# Side chains at the interface between an antibody Fv and a glutaredoxin domain

The target is a glutaredoxin domain-containing protein from Actinomycetes, and the sequence here may be just one domain of it. Its site combines helices and loops, presenting a tryptophan, several charged residues and a nonpolar patch.

Target sequence: MSSESATIDFYGASWCGDCRRAQALLEHYGVDFTYHDIDASDDDKNTAIELSGRPNIPVLRFPDGSVLTEPSNPLLNEKLTELGMI

Starting Fv: VH: EVQLVQSGAEVKKPGASVKVSCKASGYTSTGYAIHWVRQAPGQGLEWIGGILLGRSRAKYRQKFQGRVTMTADTSTSTVYMELSSLRSEDTAVYYCARLYDAFAVISPDDSPGVWGQGTLVTVSS VL: DVQVTQSPSSLSASVGDRVTITCRSSQSLDDPLGINYLSWYLHKPGKAPQLLIYEASKRASGVPDRFSGSGSGTDFTLTISSLQPEDFATYYCMQNLDLYYTFGQGTKVEIK

Co-folded model of the target and the binder:
Amino acid sequence: MSSESATIDFYGASWCGDCRRAQALLEHYGVDFTYHDIDASDDDKNTAIELSGRPNIPVLRFPDGSVLTEPSNPLLNEKLTELGMI
Amino acid sequence: EVQLVQSGAEVKKPGASVKVSCKASGYTSTGYAIHWVRQAPGQGLEWIGGILLGRSRAKYRQKFQGRVTMTADTSTSTVYMELSSLRSEDTAVYYCARLYDAFAVISPDDSPGVWGQGTLVTVSS
Amino acid sequence: DVQVTQSPSSLSASVGDRVTITCRSSQSLDDPLGINYLSWYLHKPGKAPQLLIYEASKRASGVPDRFSGSGSGTDFTLTISSLQPEDFATYYCMQNLDLYYTFGQGTKVEIK
Repeated sequence: MSSESATIDFYGASWCGDCRRAQALLEHYGVDFTYHDIDASDDDKNTAIELSGRPNIPVLRFPDGSVLTEPSNPLLNEKLTELGMI
Repeated sequence: EVQLVQSGAEVKKPGASVKVSCKASGYTSTGYAIHWVRQAPGQGLEWIGGILLGRSRAKYRQKFQGRVTMTADTSTSTVYMELSSLRSEDTAVYYCARLYDAFAVISPDDSPGVWGQGTLVTVSS
Repeated sequence: DVQVTQSPSSLSASVGDRVTITCRSSQSLDDPLGINYLSWYLHKPGKAPQLLIYEASKRASGVPDRFSGSGSGTDFTLTISSLQPEDFATYYCMQNLDLYYTFGQGTKVEIK
């Protein structure tokens, strides 16, 4: 069970290839995250837009409060390493 | 079987806009990204951007940001690319295409690598 | 922006020749999932481009086995083991690592 402050907030949708790619990397490493389906919740959709300033997904909010929008897997890997999550 | 059929050739003056259509026949309503790629005379292929049909989510190469708009009409299975503030160097054949992506949502009936026939856009003063 | 550069820009060859084209990326195209974000396309004038190789080394459906791809990281190779008359075309590598797509400048394979 992950704590609220220790997990990634992942905003995505099932039709999004970029979301599936980023999610696959997190799952490969066993990194905990909370998946927010923006098609299932207007609040989550609006939060994702507020976090990144644009409608693009995936949006990932990290425990340190930083945000990546549409990260490549190398960039995401680098970020996870920086935070000691892998 | 998916086929991509594009609108016909266009001749434009500098400063004008052009809107090219790409109709996906045989398309089911899910999960396609349609990309736009151009080839200027004597040059290679250049990716412009892509749009997810059915979701109207678009990405553009930074070079074209602010001059390109991609839209989709799911009722006709058609995507559009509009390029504004045309210059002579925008003269090219414009293709719509499915490009390979390991993480794309693809129905079992769809094949990556389908390209439209191309649309010649000529920008001349 | 991730750039890919092909070598050579053009070559002349005869039917039956072995042809090698290289593609170099400004960044590694690998990831920990073992995916190589590099594809090869063939393009003949007046026809739509055709996917040949995906994920650096996998042949697309219907592509003859004389086409092979290899490489990882920043350096990739397309090999045609025995050039056929229908293989005279321009070949492009394409990357999609950074969520945006980039084609190499192309390699034109011409009849000697």

Binder residues are marked VH or VL, and unmarked residues are the target's. Numbering runs sequentially along each chain, without an antibody scheme. Initially, VH surrounds W15, VL lies against A24, L25, H28 and Y29, and both reach R21. All structures and binding outcomes here are computed predictions, not measurements. Each candidate is made from the best design so far, the incumbent, and compared with it.

## 1. VL P32L

VL P32, in CDR-L1, rests against L25 and Y29. In this binder, leucine is predicted to reduce binding. No reliable pose emerges, though proline's rigidity may help shape the loop.

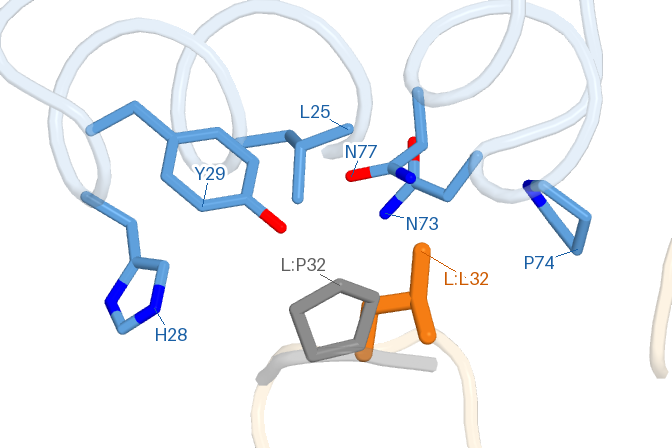
VL P32L near L25 and Y29, with the old side chain gray, the new one orange and target residues blue. The close-ups each come from a single predicted structure, whose polar contacts are dashed; the text goes by what most predictions agree on, which may be fewer bonds.

## 2. VH R55Q and VH K59Y

In CDR-H2, VH R55 touches W15 and pairs with D39, while VH K59 pairs with D18 and E70. According to the model, replacing both likely has little effect on binding, so the incumbent stays. Glutamine still touches W15, but tyrosine finds no lasting partner. The lost salt bridges may contribute little overall.

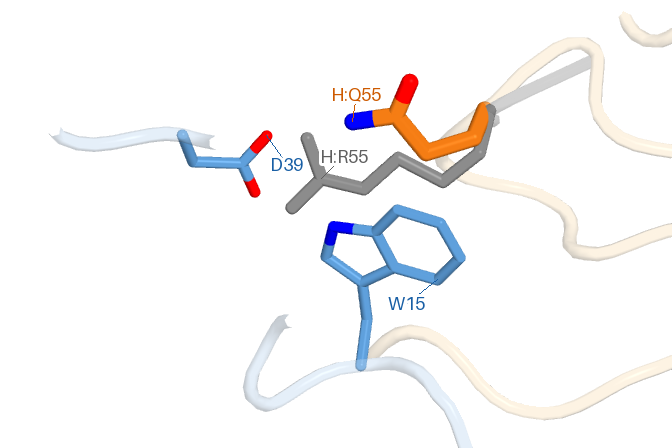
VH R55Q beside W15 and D39.

## 3. VL D31N

VL D31, in CDR-L1, lies against N73 and hydrogen-bonds to it. Relative to the incumbent, asparagine greatly weakens the predicted association. The pose is too uncertain to interpret, but the similar size of the two residues suggests that the carboxylate itself matters.

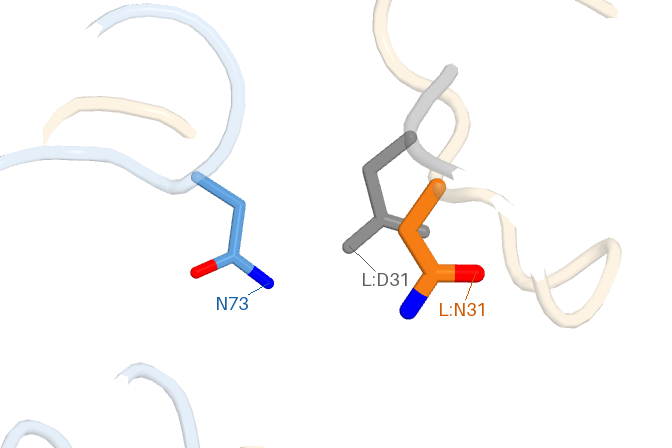
VL D31N near N73, overlaid on the earlier design's pose.

## 4. VH L52V

VH L52, in CDR-H2, contacts W15. The model estimates that valine greatly boosts binding, and this candidate becomes the incumbent. Valine keeps the W15 contact, while R21 gains a salt bridge with VH D101 and a hydrogen bond to the VL N96 backbone. The smaller residue may let the Fv settle better, even though VH R57 now approaches the like-charged K45.

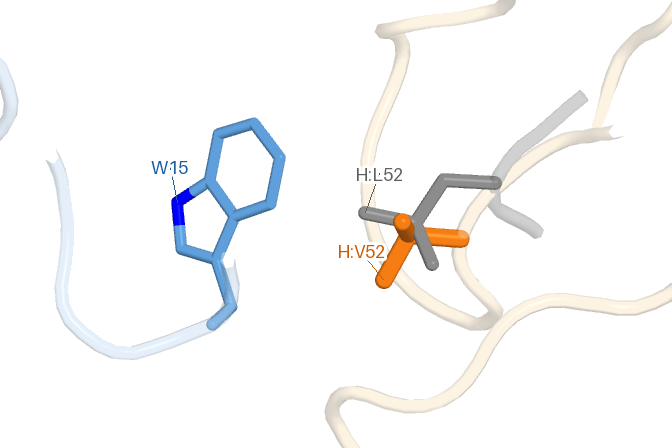
VH L52V beside W15.

## 5. VL Y37E

VL Y37, in CDR-L1, lies against R21. The thing to know about glutamate here is that it sharply weakens the modelled interaction. It does form a salt bridge with R21, but VH F103 leaves G17. An aromatic ring probably suits this arginine better than a charge that must shed water to pair.

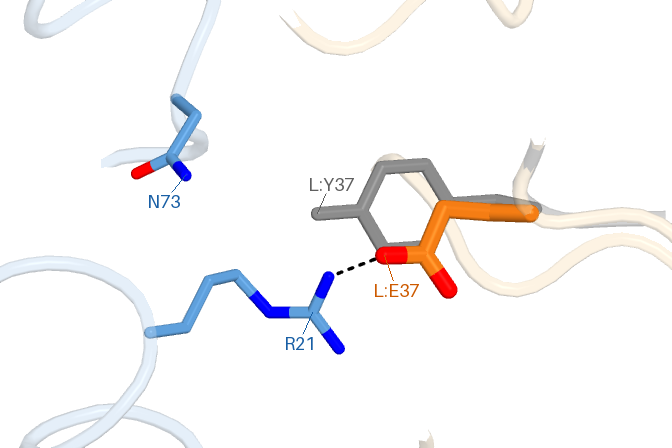
VL Y37E near R21 and N73.

## 6. VH G31D and VH A58T

VH G31, in CDR-H1, only grazes W15, and VH A58, in CDR-H2, has no consistent contact. In this binder, the pair boosts predicted binding, and both are carried forward. Aspartate now rests on W15 and threonine brushes N56, while VH R57 loses a hydrogen bond to the P55 backbone. Added contact surface may help, but neither replacement can be credited alone.

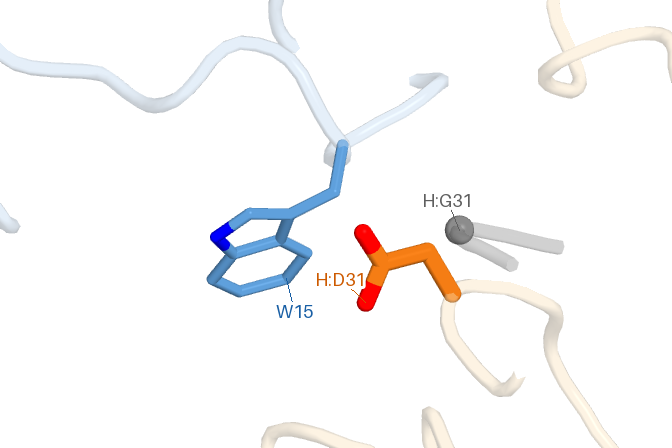
VH G31D beside W15.

## 7. VL N96V

VL N96, in CDR-L3, hydrogen-bonds to R21 through its backbone. From what the model says, valine likely diminishes binding a great deal. The position loses its hold on the target. Because the bond comes from the backbone, the branched side chain may act by reshaping the loop.

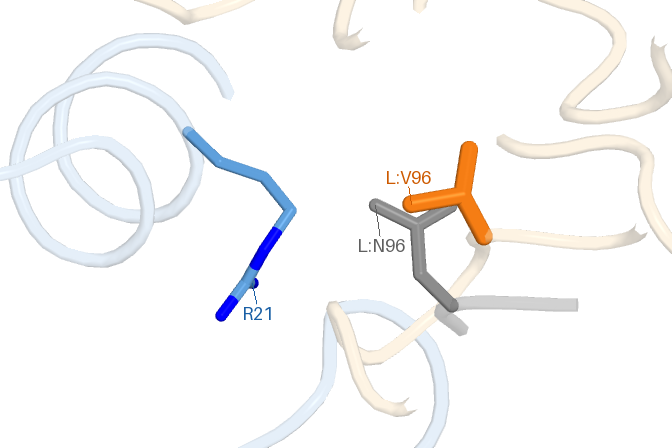
VL N96V near R21.

## 8. VL P32V

VL P32 now touches L25, Y29 and N77. Relative to the incumbent, valine weakens the computed association. It meets H28 and Y29, giving up L25 and N77. As with leucine, nonpolar character seems no substitute for proline's ring.

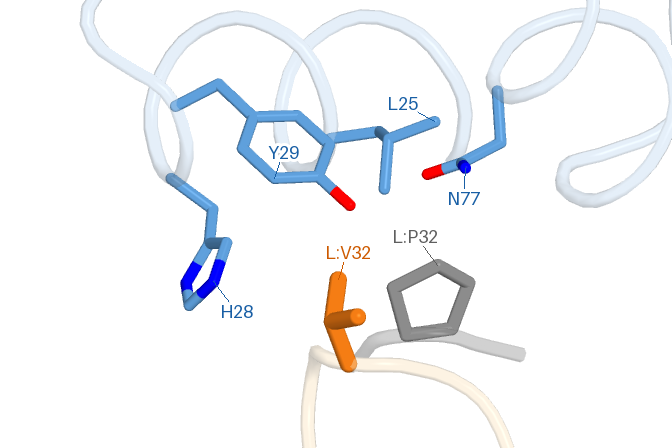
VL P32V among L25, H28, Y29 and N77.

## 9. VL L99R

VL L99, in CDR-L3, nestles among D18, R21 and E70. The model estimates that arginine severely diminishes binding. Only the E70 contact remains, with no salt bridge. Despite the nearby acids, a long cation probably fits poorly beside R21.

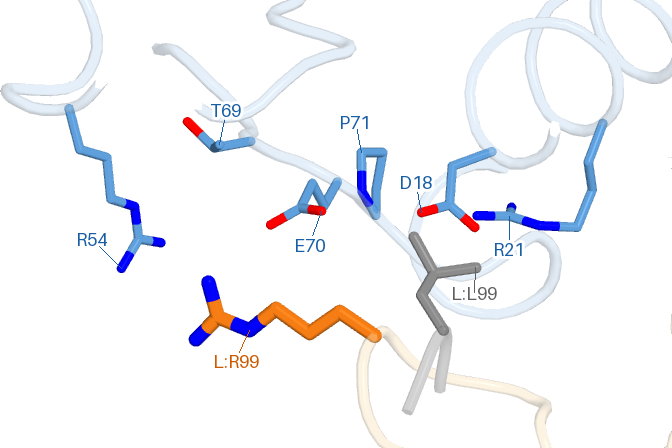
VL L99R near D18, R21 and E70.

## 10. VH R57Y

VH R57, in CDR-H2, leans on W15. The point about tyrosine here is that it strengthens the predicted interaction, giving a new incumbent. It contacts W15, N56 and I57, and hydrogen-bonds to N56 and the I57 backbone. The VH T58 backbone also bonds to N56. A ring with a polar tip appears well matched to this target loop.

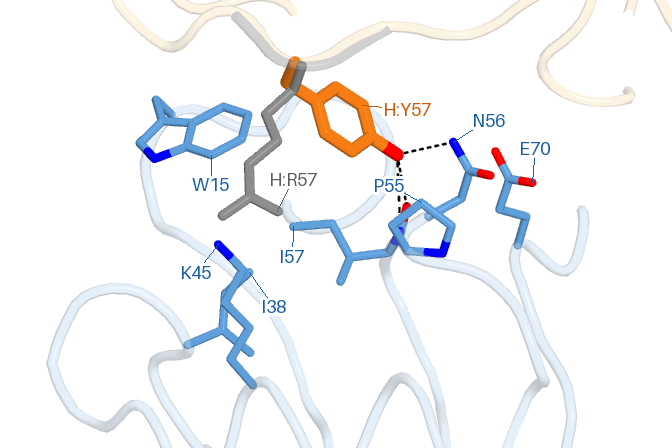
VH R57Y among W15, N56 and I57.

## 11. VL D31S and VL Y100G

VL D31 hydrogen-bonds to N73, and VL Y100, in CDR-L3, to E70. In this binder, the pair is expected to reduce binding sharply. Neither smaller residue keeps a stable contact, and the VH hydrogen bonds to N56 also disappear. The disturbance seems to spread, though each replacement's share is unknown.

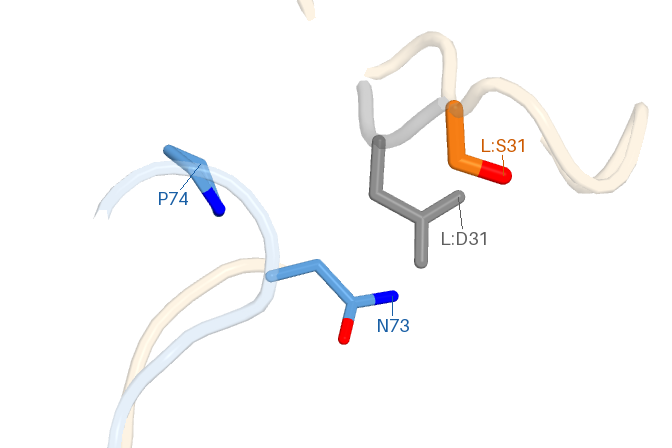
VL D31S near N73 and P74.

## 12. VH Y57H and VL Y37A

VH Y57 engages W15, N56 and I57, while VL Y37 lies against R21. By the model's account, these replacements likely diminish binding greatly. Histidine retains only W15, and alanine loses R21. The salt bridges from VH K59 to E70 and VH D101 to R21 also break. Both side chains may be too short, but their effects cannot be separated.

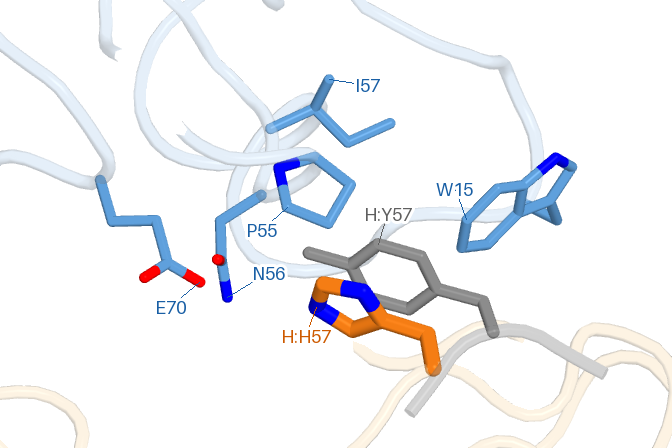
VH Y57H near W15, N56 and I57.

## 13. VH V52Y and VL L33K

VH V52 touches W15, and VL L33, in CDR-L1, covers A24, L25 and H28. Relative to the incumbent, the pair greatly weakens the modelled association. There is no dependable pose to explain why. Crowding at W15 and placing a charge on a nonpolar patch are both plausible causes.

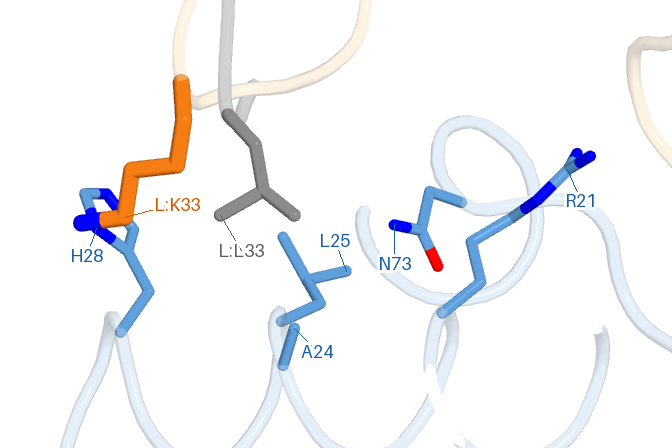
VL L33K near A24, L25 and H28, overlaid on the earlier design's pose.

## 14. VL L33P

Here VL L33 is replaced alone, on its patch of A24, L25 and H28. The model estimates that proline sharply diminishes binding. It keeps only H28, and the hydrogen bonds to N73 and N56 vanish. Proline probably lacks leucine's reach and may distort CDR-L1.

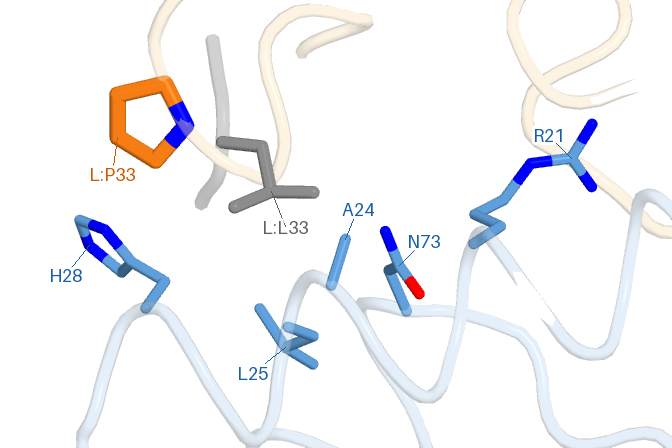
VL L33P near A24, L25 and H28.

## 15. VL Y100P

VL Y100 hydrogen-bonds to E70. What matters about proline here is that it greatly weakens the predicted interaction. The bond disappears and CDR-H3 rearranges, gaining backbone bonds to G17 and W15 while VH F103 loses its packing against G17 and R20. The tyrosine may therefore also support the neighbouring loop.

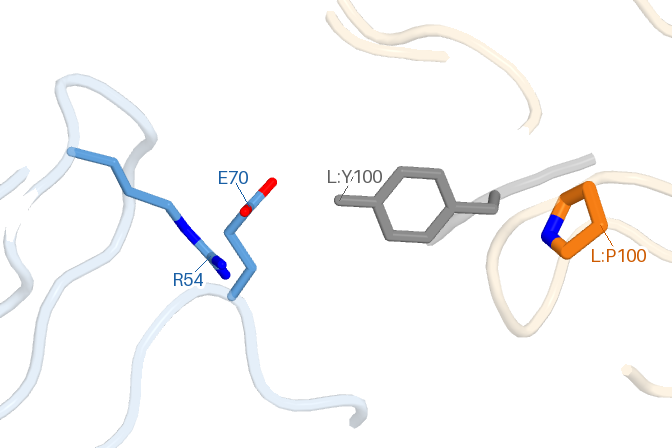
VL Y100P near R54 and E70.

## 16. VH V105P

VH V105, in CDR-H3, touches W15 and R20. In this binder, proline leaves predicted binding about the same, and the incumbent stays. The contacts persist, suggesting that either compact nonpolar residue serves.

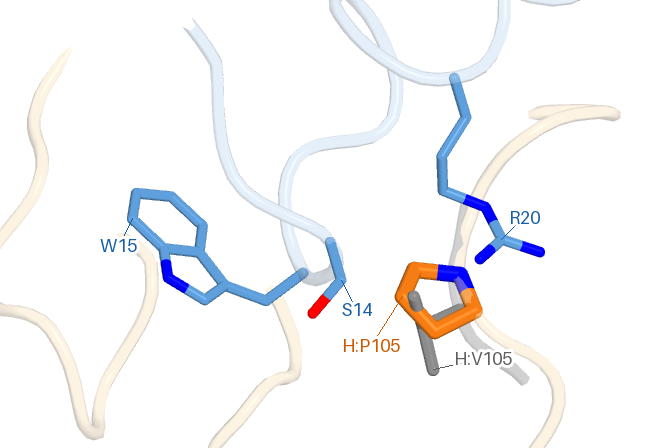
VH V105P near W15 and R20.

## The resulting design

The best design carries VH G31D, L52V, R57Y and A58T, with VL unchanged. It is predicted to bind far better than the start, through a confidently modelled interface.

Final Fv: VH: EVQLVQSGAEVKKPGASVKVSCKASGYTSTDYAIHWVRQAPGQGLEWIGGIVLGRSYTKYRQKFQGRVTMTADTSTSTVYMELSSLRSEDTAVYYCARLYDAFAVISPDDSPGVWGQGTLVTVSS VL: DVQVTQSPSSLSASVGDRVTITCRSSQSLDDPLGINYLSWYLHKPGKAPQLLIYEASKRASGVPDRFSGSGSGTDFTLTISSLQPEDFATYYCMQNLDLYYTFGQGTKVEIK

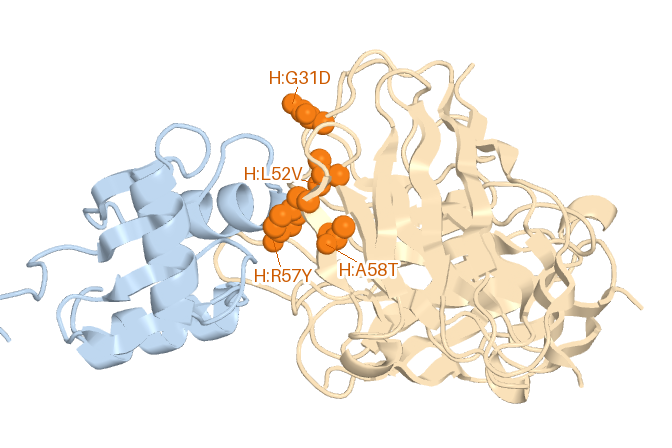
The whole final complex, with the target pale blue, the binder pale orange and side chains that differ from the start as orange spheres.

## What this target wants

Around W15, the predictions favor compact side chains: valine over leucine at VH 52, and valine or proline at VH 105. Tyrosine at VH 57 extends that packing to N56 and I57 while adding hydrogen bonds. VH D31 and VH T58 are favored as a pair.

Around R21, the preferred arrangement has aromatic VL Y37, nonpolar VL L99 and the backbone of VL N96, alongside VH D101 and VH F103, which are never varied. CDR-L1 does best with acidic VL D31 facing N73, and VL P32 and VL L33 on the patch around L25. VL Y100 supplies a hydrogen bond to E70.

The predictions argue against proline at VL 33 or VL 100, against removing it at VL 32, and against neutralizing VL D31. They also discourage trading packing for apparent charge complementarity at VL 37 or VL 99. Since the salt bridges of VH R55 and VH K59 appear replaceable, close fit seems to matter more here than extra charge pairs.